Researcher: How does the starting design sit on its target, a bacterial rubrerythrin diiron-binding domain-containing protein?

Target: MDIFQFAMQMEVDGEKYYRNLAKKAPHKGIANILNMLADDEMKHYNVFRELKSKTPEMLATQVLANAKNVFQKMKDESPDIKFDISDIELYKKAQEVEKESQDFYLEKSKEIKQQPQREMFLRIAEEEERHYFLLDHLIDFLSKPYTWLENAEFFHLDEY

Starting binder: EESSKKFVKKMIKYLANKFKGSKDKEMKKKVKDAKKEFKESKQDDPDVIFYFYAQMLKLLRKL

The predicted pose of the binder on its target:
Amino acid sequence: MDIFQFAMQMEVDGEKYYRNLAKKAPHKGIANILNMLADDEMKHYNVFRELKSKTPEMLATQVLANAKNVFQKMKDESPDIKFDISDIELYKKAQEVEKESQDFYLEKSKEIKQQPQREMFLRIAEEEERHYFLLDHLIDFLSKPYTWLENAEFFHLDEY
Amino acid sequence: EESSKKFVKKMIKYLANKFKGSKDKEMKKKVKDAKKEFKESKQDDPDVIFYFYAQMLKLLRKL
């Protein structure tokens, strides 16, 4: 199996999933966060595409810091929020794939002989962990949006 | 770039071949069930595609 081809296809399919979920999002702020996740997936796709022949540069994700700002704006603008949570299982499914992809990248990094390629797999695995953590917060937020914002549960989000 | 459904179908076939000689009866059953589930699913639905990525990743870890 071509590990790079699998990774590329998984990332582009992840981008499509997040874009579609953003279109269904119950709030513009949540849609913005989901599109940032999709942008990260395309960044990873582009890295994997080039990684076979060269060592591309990758900017570290800022998705946790950006999401914190989105939640702060939601708290400031409209603290009395309720959502229809019929799609919450789609967020949980994304979280499961983020965990499984993190584990996959960590395990496959051990099979990669070229150090620059191995290190990039580890860095992308770390970014998938941040996606997992963000989705965990999104699921909690969707379940209790008013209480979650009032308690500023997002305050430490960018410290990971 | 392949279409998502063509890629998932290709990967399920690859996994079925890799587990063909396996002593792990549970994994062989999981691959057979995944193949049947995908054949019967709405293969153009991004939610369906992502479900199969979760299953494929778990199987790849057992190779």
């Amino acid at each position: 199996m071509d590990i790079f081809q699998f990774a590329m296809q998984m990332e582009v399919d992840g981008e499509k999933y997040y874009r579609n979920l953003a279109k269904k999002a119950p709030h513009k702020g949540i849609a913005n966060i989901l599109n940032m996740l999709a942008d990260d997936e395309m960044k990873h796709y582009n890295v994997f595409r080039e990684l076979k022949s060269k060592t591309p540069e990758m900017l570290a994700t800022q998705v946790l810091a950006n999401a914190k700002n989105v939640f702060q704006k939601m708290k400031d603008e409209s603290p009395d929020i309720k959502f229809d949570i019929s799609d919450i299982e789609l967020y949980k499914k994304a979280q499961e794939v983020e965990k499984e992809s993190q584990d996959f990248y960590l395990e496959k990094s051990k099979e990669i002989k070229q150090q620059p390629q191995r290190e990039m797999f580890l860095r992308i695995a770390e970014e998938e962990e941040r996606h997992y953590f963000l989705l965990d917060h999104l699921i909690d937020f969707l379940s209790k949006p008013y209480t979650w914002l009032e308690n500023a549960e997002f305050f430490h989000l960018d410290e990971y | 770039e392949e279409s998502s459904k063509k890629f998932v179908k290709k990967m399920i076939k690859y996994l079925a071949n890799k587990f063909k000689g396996s002593k792990d009866k549970e994994m062989k059953k999981k691959v057979k069930d995944a193949k049947k589930e995908f054949k019967e699913s709405k293969q153009d639905d991004p939610d369906v595609i992502f479900y199969f990525y979760a299953q494929m990743l778990k199987l790849l870890r057992k190779l």

Modeller: Every structure and outcome here is computed, with no lab measurement behind it. The binder lays its first and third helices against a mostly helical face. From helix 1, Phe7, Met11 and Tyr14 gather around the target's Met1 and Phe6, and Ser4 hydrogen-bonds to its Asp13. From helix 3, Phe50, Tyr53 and Leu57 cover a largely nonpolar strip that includes the target's Met10, Tyr17, Val97 and Phe104. The binder's Asp47, Lys58 and Arg61 add salt bridges.

Researcher: What happens with F50S and Y53F together, in helix 3?

Modeller: Predicted binding is much weaker, and the mutant has no reliable placement. Phe50 ordinarily covers the target's Gly14, Tyr17, Ala94 and Val97, while Tyr53 hydrogen-bonds to its Asp13. Serine gives up a large ring and phenylalanine lacks the hydroxyl, so either swap could be responsible.

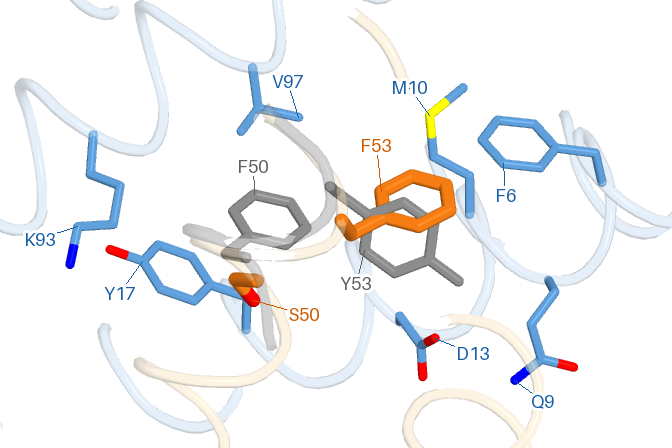
F50S and Y53F laid onto the earlier pose, with old side chains gray, new ones orange, and target residues including Asp13, Tyr17 and Val97 blue. Each close-up shows one of several predicted models, with close polar atoms joined by dashes; the text counts only contacts that most of the models share.

Researcher: And E1D, at the binder's N-terminus?

Modeller: Predicted binding is about the same. Glu1 only grazes the target's Gln9 and Val12. The shorter aspartate forms a salt bridge with the target's Lys16, but the binder's Glu2 loses its backbone hydrogen bond to Gln9, perhaps an even trade.

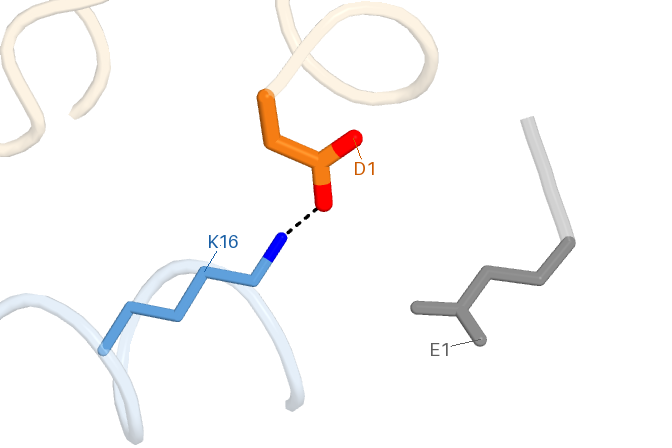
E1D beside target Lys16, with the old binder laid onto the new pose.

Researcher: What about E1H?

Modeller: It leaves predicted binding essentially unchanged. Histidine brushes the target's Gln9, Val12 and Tyr45 as lightly as glutamate meets the first two, so the negative charge seems dispensable.

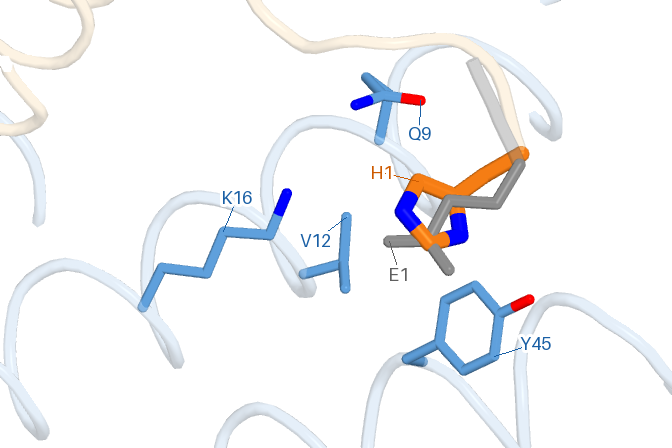
E1H with target Gln9, Val12, Lys16 and Tyr45.

Researcher: How does Y14L fare, in helix 1?

Modeller: It is predicted to weaken binding. Tyr14 rests against the target's Met1 and hydrogen-bonds to its backbone. Leucine, shorter and without a hydroxyl, keeps no lasting contact, and a new one between the binder's Pro46 and the target's Lys16 apparently cannot compensate.

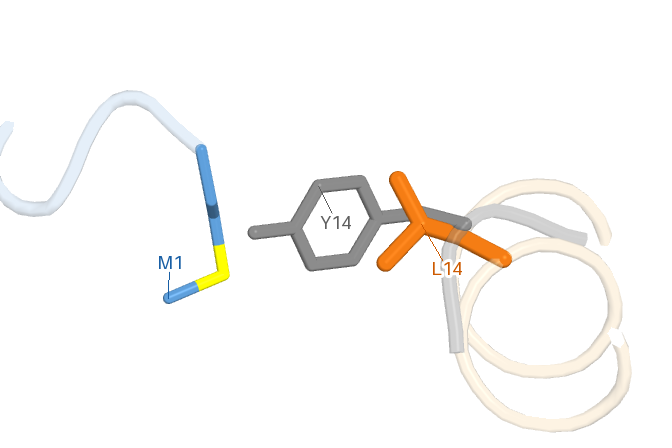
Y14L beside target Met1.

Researcher: What does L57M do in helix 3?

Modeller: Predicted binding holds level. Methionine meets the same target residues as leucine: Phe6, Met10, Glu100, Ser101 and Phe104. Neighbouring binder residues pick up a few contacts, but one flexible nonpolar side chain seems simply to stand in for another.

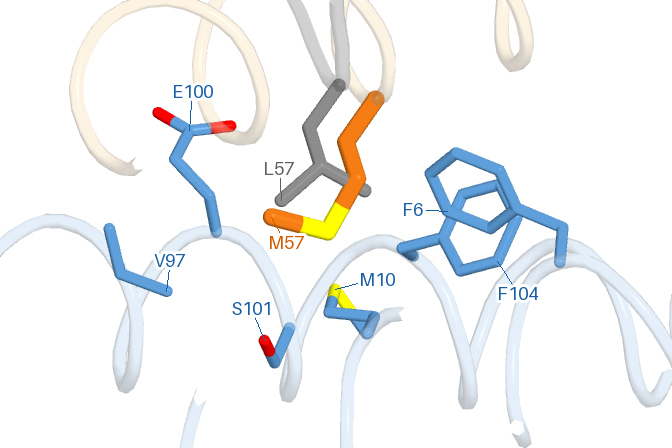
L57M among target Phe6, Met10, Glu100 and Phe104.

Researcher: And L60I with R61L, near the end of that helix?

Modeller: The pair is predicted to weaken binding severely, leaving no trustworthy pose. Leu60 normally lies against the target's Met1, Phe6 and Phe104, and Arg61 forms salt bridges with its Glu100 and Asp103. Removing the charge may hurt, as may isoleucine's different branching, but the effects cannot be separated.

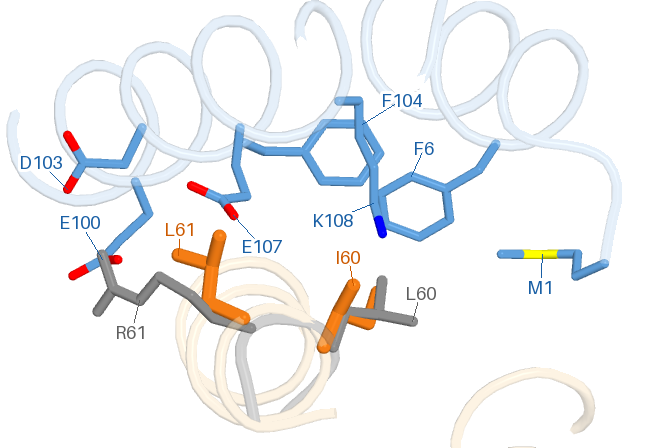
L60I and R61L with target Phe6, Glu100, Asp103 and Phe104.

Researcher: What comes of I49L with Y53T, also in helix 3?

Modeller: Predicted binding is far weaker, and the mutant's position is uncertain. Both original residues touch the target's Asp13, and Tyr53 also covers its Phe6 and Met10. Threonine keeps a hydroxyl but lacks the ring's reach. That looks the more drastic swap, though I49L may contribute.

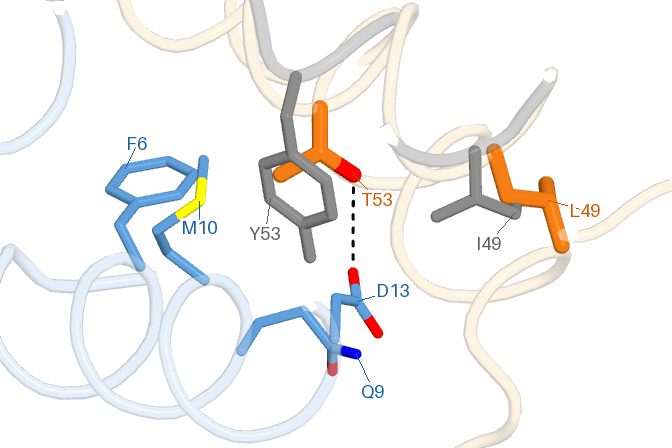
I49L and Y53T near target Phe6, Met10 and Asp13.

Researcher: Back at the N-terminus, what about E1M?

Modeller: This swap is predicted to weaken binding sharply. Where glutamate makes only glancing contact, methionine settles against the target's Met8, Gln9 and Tyr45. Elsewhere, the binder's Leu60 loses the target's Met1. These contacts do not explain so large a drop.

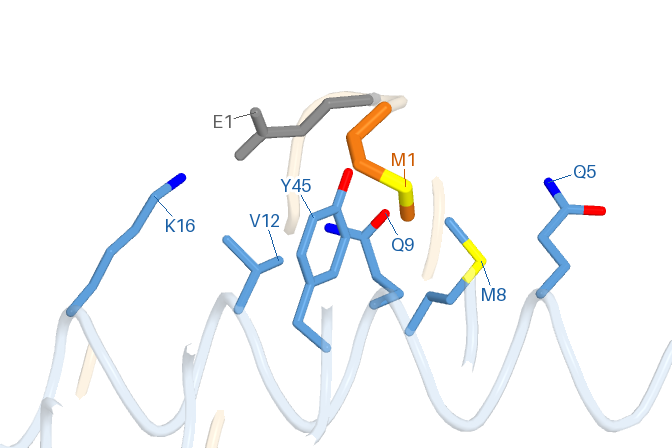
E1M with target Met8, Gln9 and Tyr45.

Researcher: How do D47I and L57N do together in helix 3?

Modeller: Predicted binding hardly moves. Position 47 exchanges a salt bridge to the target's Lys24 for contact with Tyr17, while staying against Leu90. The polar Asn57 retains the target's Phe6, Glu100 and Phe104 but lets go of Met10 and Ser101. The swaps could both be neutral, or could cancel. The starting sequence remains the working design.

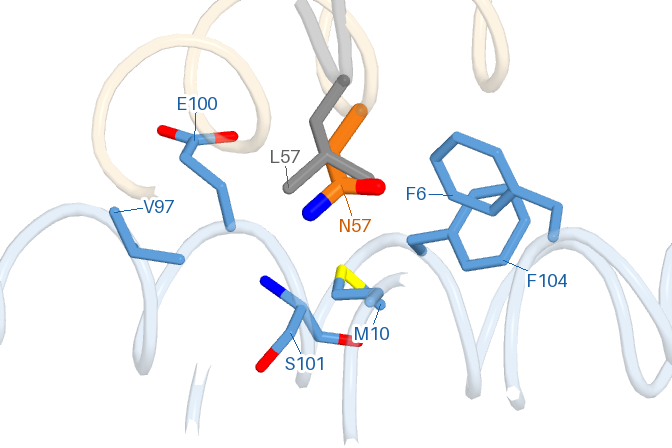
L57N, from the mutant with D47I, near target Phe6, Met10 and Phe104.

Researcher: What about F7M, in helix 1?

Modeller: Predicted binding becomes much weaker. Methionine still reaches the target's Phe6 and Gln9 and adds Gln5, but the binder's Glu2, Ile49 and Leu60 each lose a contact. A rigid aromatic ring here may help seat the whole binder.

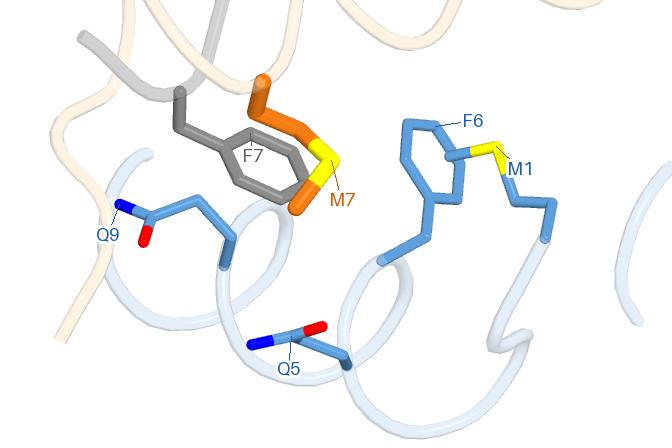
F7M with target Met1, Gln5, Phe6 and Gln9.

Researcher: And E1I combined with L57D?

Modeller: Together they are predicted to weaken binding greatly, and no dependable pose emerges. Aspartate would put a negative charge where Leu57 meets the target's Phe6, Met10 and Phe104, close to the acidic Glu100. That is a plausible cause, but E1M shows that a nonpolar first residue can be costly by itself.

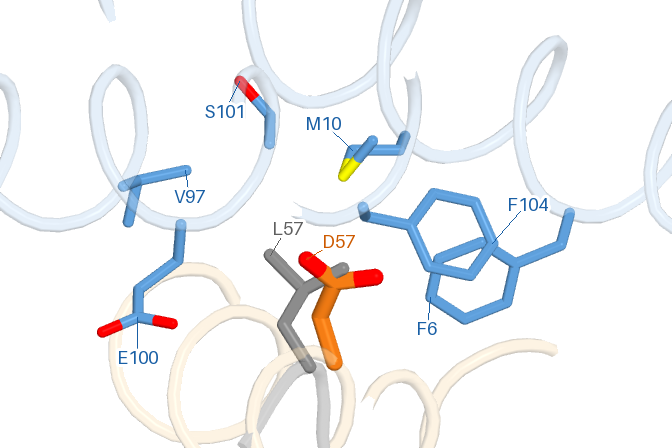
L57D, from the mutant with E1I, laid onto the earlier pose near target Met10, Glu100 and Phe104.

Researcher: What if Y14L comes with P46I, early in helix 3?

Modeller: Predicted binding is weaker. Ile46 leans on the target's Tyr17, which proline only skims, but Leu14 again misses the target's Met1, and the binder's Ile49 leaves Asp13. Y14L alone is also unfavorable, so P46I offers no evident rescue.

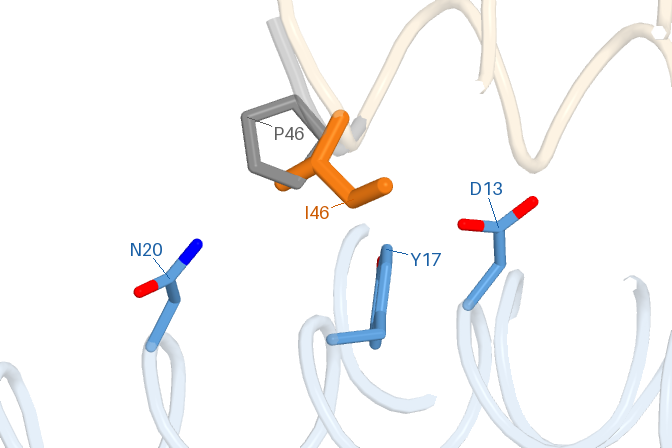
P46I, from the mutant with Y14L, near target Asp13, Tyr17 and Asn20.

Researcher: And Y14I with P46I?

Modeller: This mutant is also predicted to bind more weakly than the working design, with the same contacts gained and lost. Neither branched replacement for Tyr14 holds the target's Met1, which suggests that tyrosine's reach or hydroxyl matters.

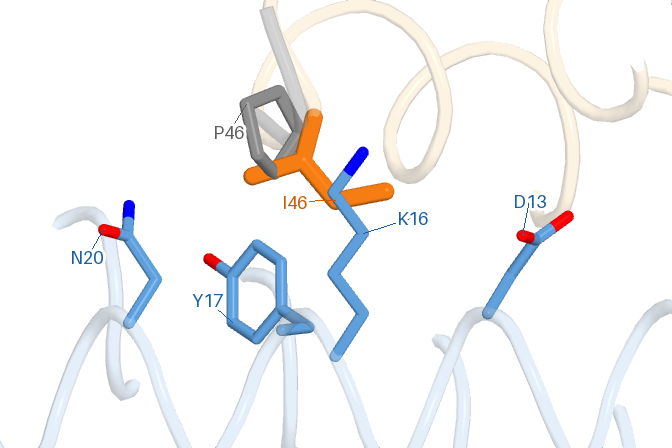
P46I, from the mutant with Y14I, near target Lys16, Tyr17 and Asn20.

Researcher: What does D47I do on its own?

Modeller: It is predicted to strengthen binding, and it joins the working design. The salt bridge to the target's Lys24 goes, and isoleucine nestles against Tyr17, Asn20 and Leu90. The binder's Ser4 also gains a hydrogen bond to the target's Gln9 as Glu2 loses one. Covering the nonpolar patch seems worth more than the charge pair. It follows that L57N probably cancels this gain in the double mutant.

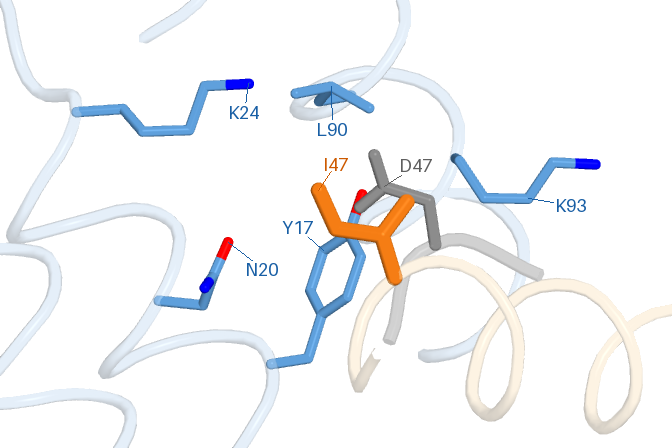
D47I with target Tyr17, Asn20, Lys24 and Leu90.

Researcher: On that background, what about K58R in helix 3?

Modeller: Predicted binding is weaker. Arginine keeps lysine's salt bridge to the target's Glu96 and adds one to Glu100, while the binder's Tyr53 loses touch with the target's Gln9. The contacts give no clear reason for the decline.

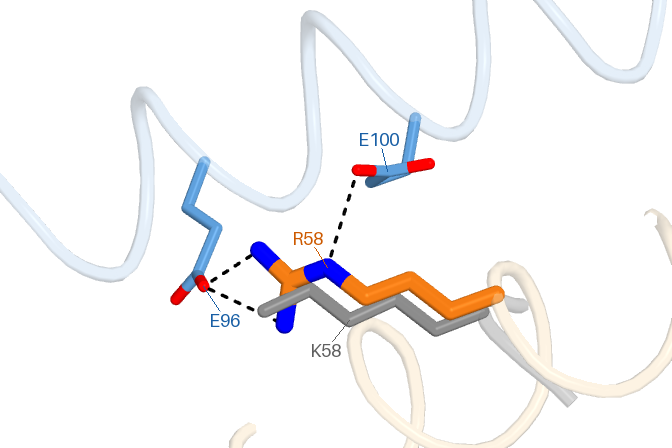
K58R with target Glu96 and Glu100.

Researcher: How does F7Y with Y51P fare, one swap in each contacting helix?

Modeller: Predicted binding is stronger, and both swaps enter the working design alongside D47I. Tyr7 keeps the ring against the target's Gln5, Phe6 and Gln9 and adds a hydrogen bond to the Phe6 backbone. Pro51 retains contact with the target's Lys93 and gains Tyr17. The binder's Ile47 and Ala54 also reach the target's Leu21 and Val97, respectively. Proline often disrupts helices, yet the fit here seems closer. Neither swap can be credited alone.

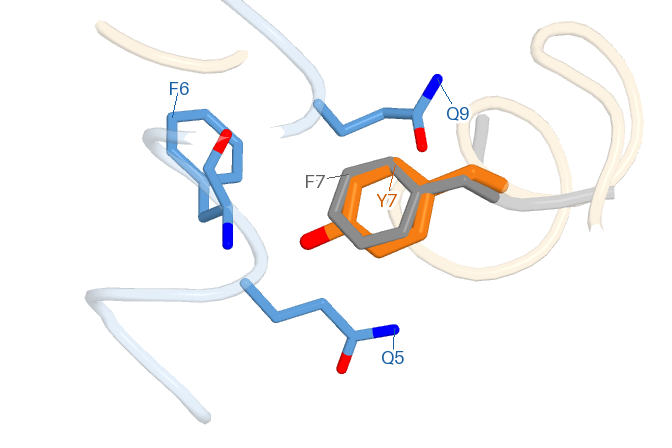
F7Y, from the mutant with Y51P, beside target Gln5, Phe6 and Gln9.

Researcher: And A34L, in helix 2?

Modeller: Predicted binding stays about level, as might be expected where neither side chain makes lasting contact with the target. A few contacts shift elsewhere, and the swap is not kept.

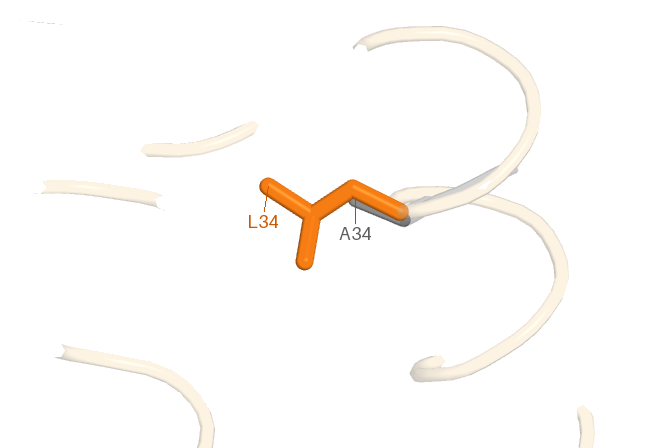
A34L, with no target residue close enough to be drawn.

Researcher: What does K58R do now that Tyr7 and Pro51 are present?

Modeller: It makes no appreciable difference to predicted binding. Arginine again bridges to the target's Glu96 and Glu100, where lysine bridges only to Glu96. The extra charge pair helps in neither background, so Lys58 stays.

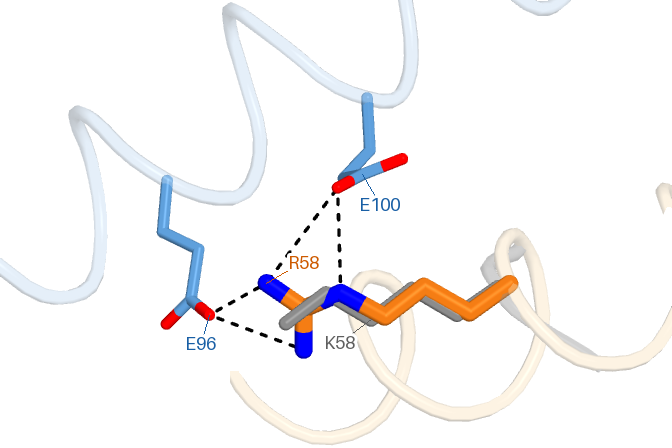
K58R in the updated working design, with target Glu96 and Glu100.

Researcher: What about Y53N?

Modeller: It is predicted to weaken binding substantially. Asparagine preserves the hydrogen bond to the target's Asp13 and contact with Met10, but no longer covers Phe6 or Gln9. The binder's Ser4 and Ile47 lose contacts too. The hydrogen bond alone appears insufficient without the ring.

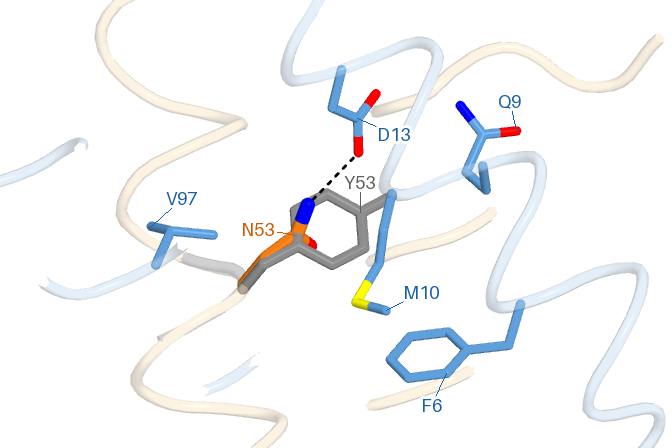
Y53N with target Phe6, Gln9, Met10 and Asp13.

Researcher: Which design comes out best overall?

Modeller: The one carrying F7Y, D47I and Y51P. Its modelled interface is confident, and its predicted binding is much stronger than the starting design's.

Final binder: EESSKKYVKKMIKYLANKFKGSKDKEMKKKVKDAKKEFKESKQDDPIVIFPFYAQMLKLLRKL

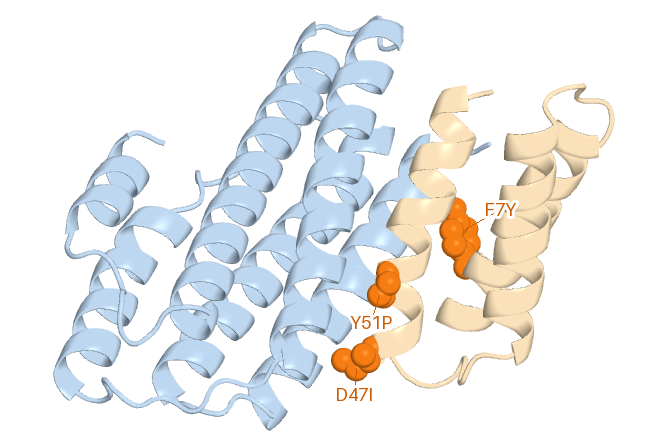
The final complex, with the target pale blue, the binder pale orange, and side chains that differ from the start as orange spheres.

Researcher: So what does this target want from a binder?

Modeller: The predictions favor a nonpolar core along helix 3: isoleucine at 47 against the target's Tyr17 and Leu90, tyrosine at 53 covering Phe6 and Met10 while bonding to Asp13, and leucine or methionine at 57 beside Phe104. In helix 1, they favor an aromatic ring at 7 and tyrosine at 14, next to the target's Phe6 and Met1. Tyr7 and Pro51 are supported as a pair. Phe50, Leu60 and Arg61 look worth keeping, though the evidence comes only from double mutants, and Lys58 suffices for the target's Glu96.

They argue against shrinking the aromatic side chains, placing polar residues at 57, or putting methionine at the binder's first position. Extra salt bridges bring no predicted gain by themselves; what seems to count is close coverage of the target's nonpolar strip, with hydrogen bonds added while the rings stay in place.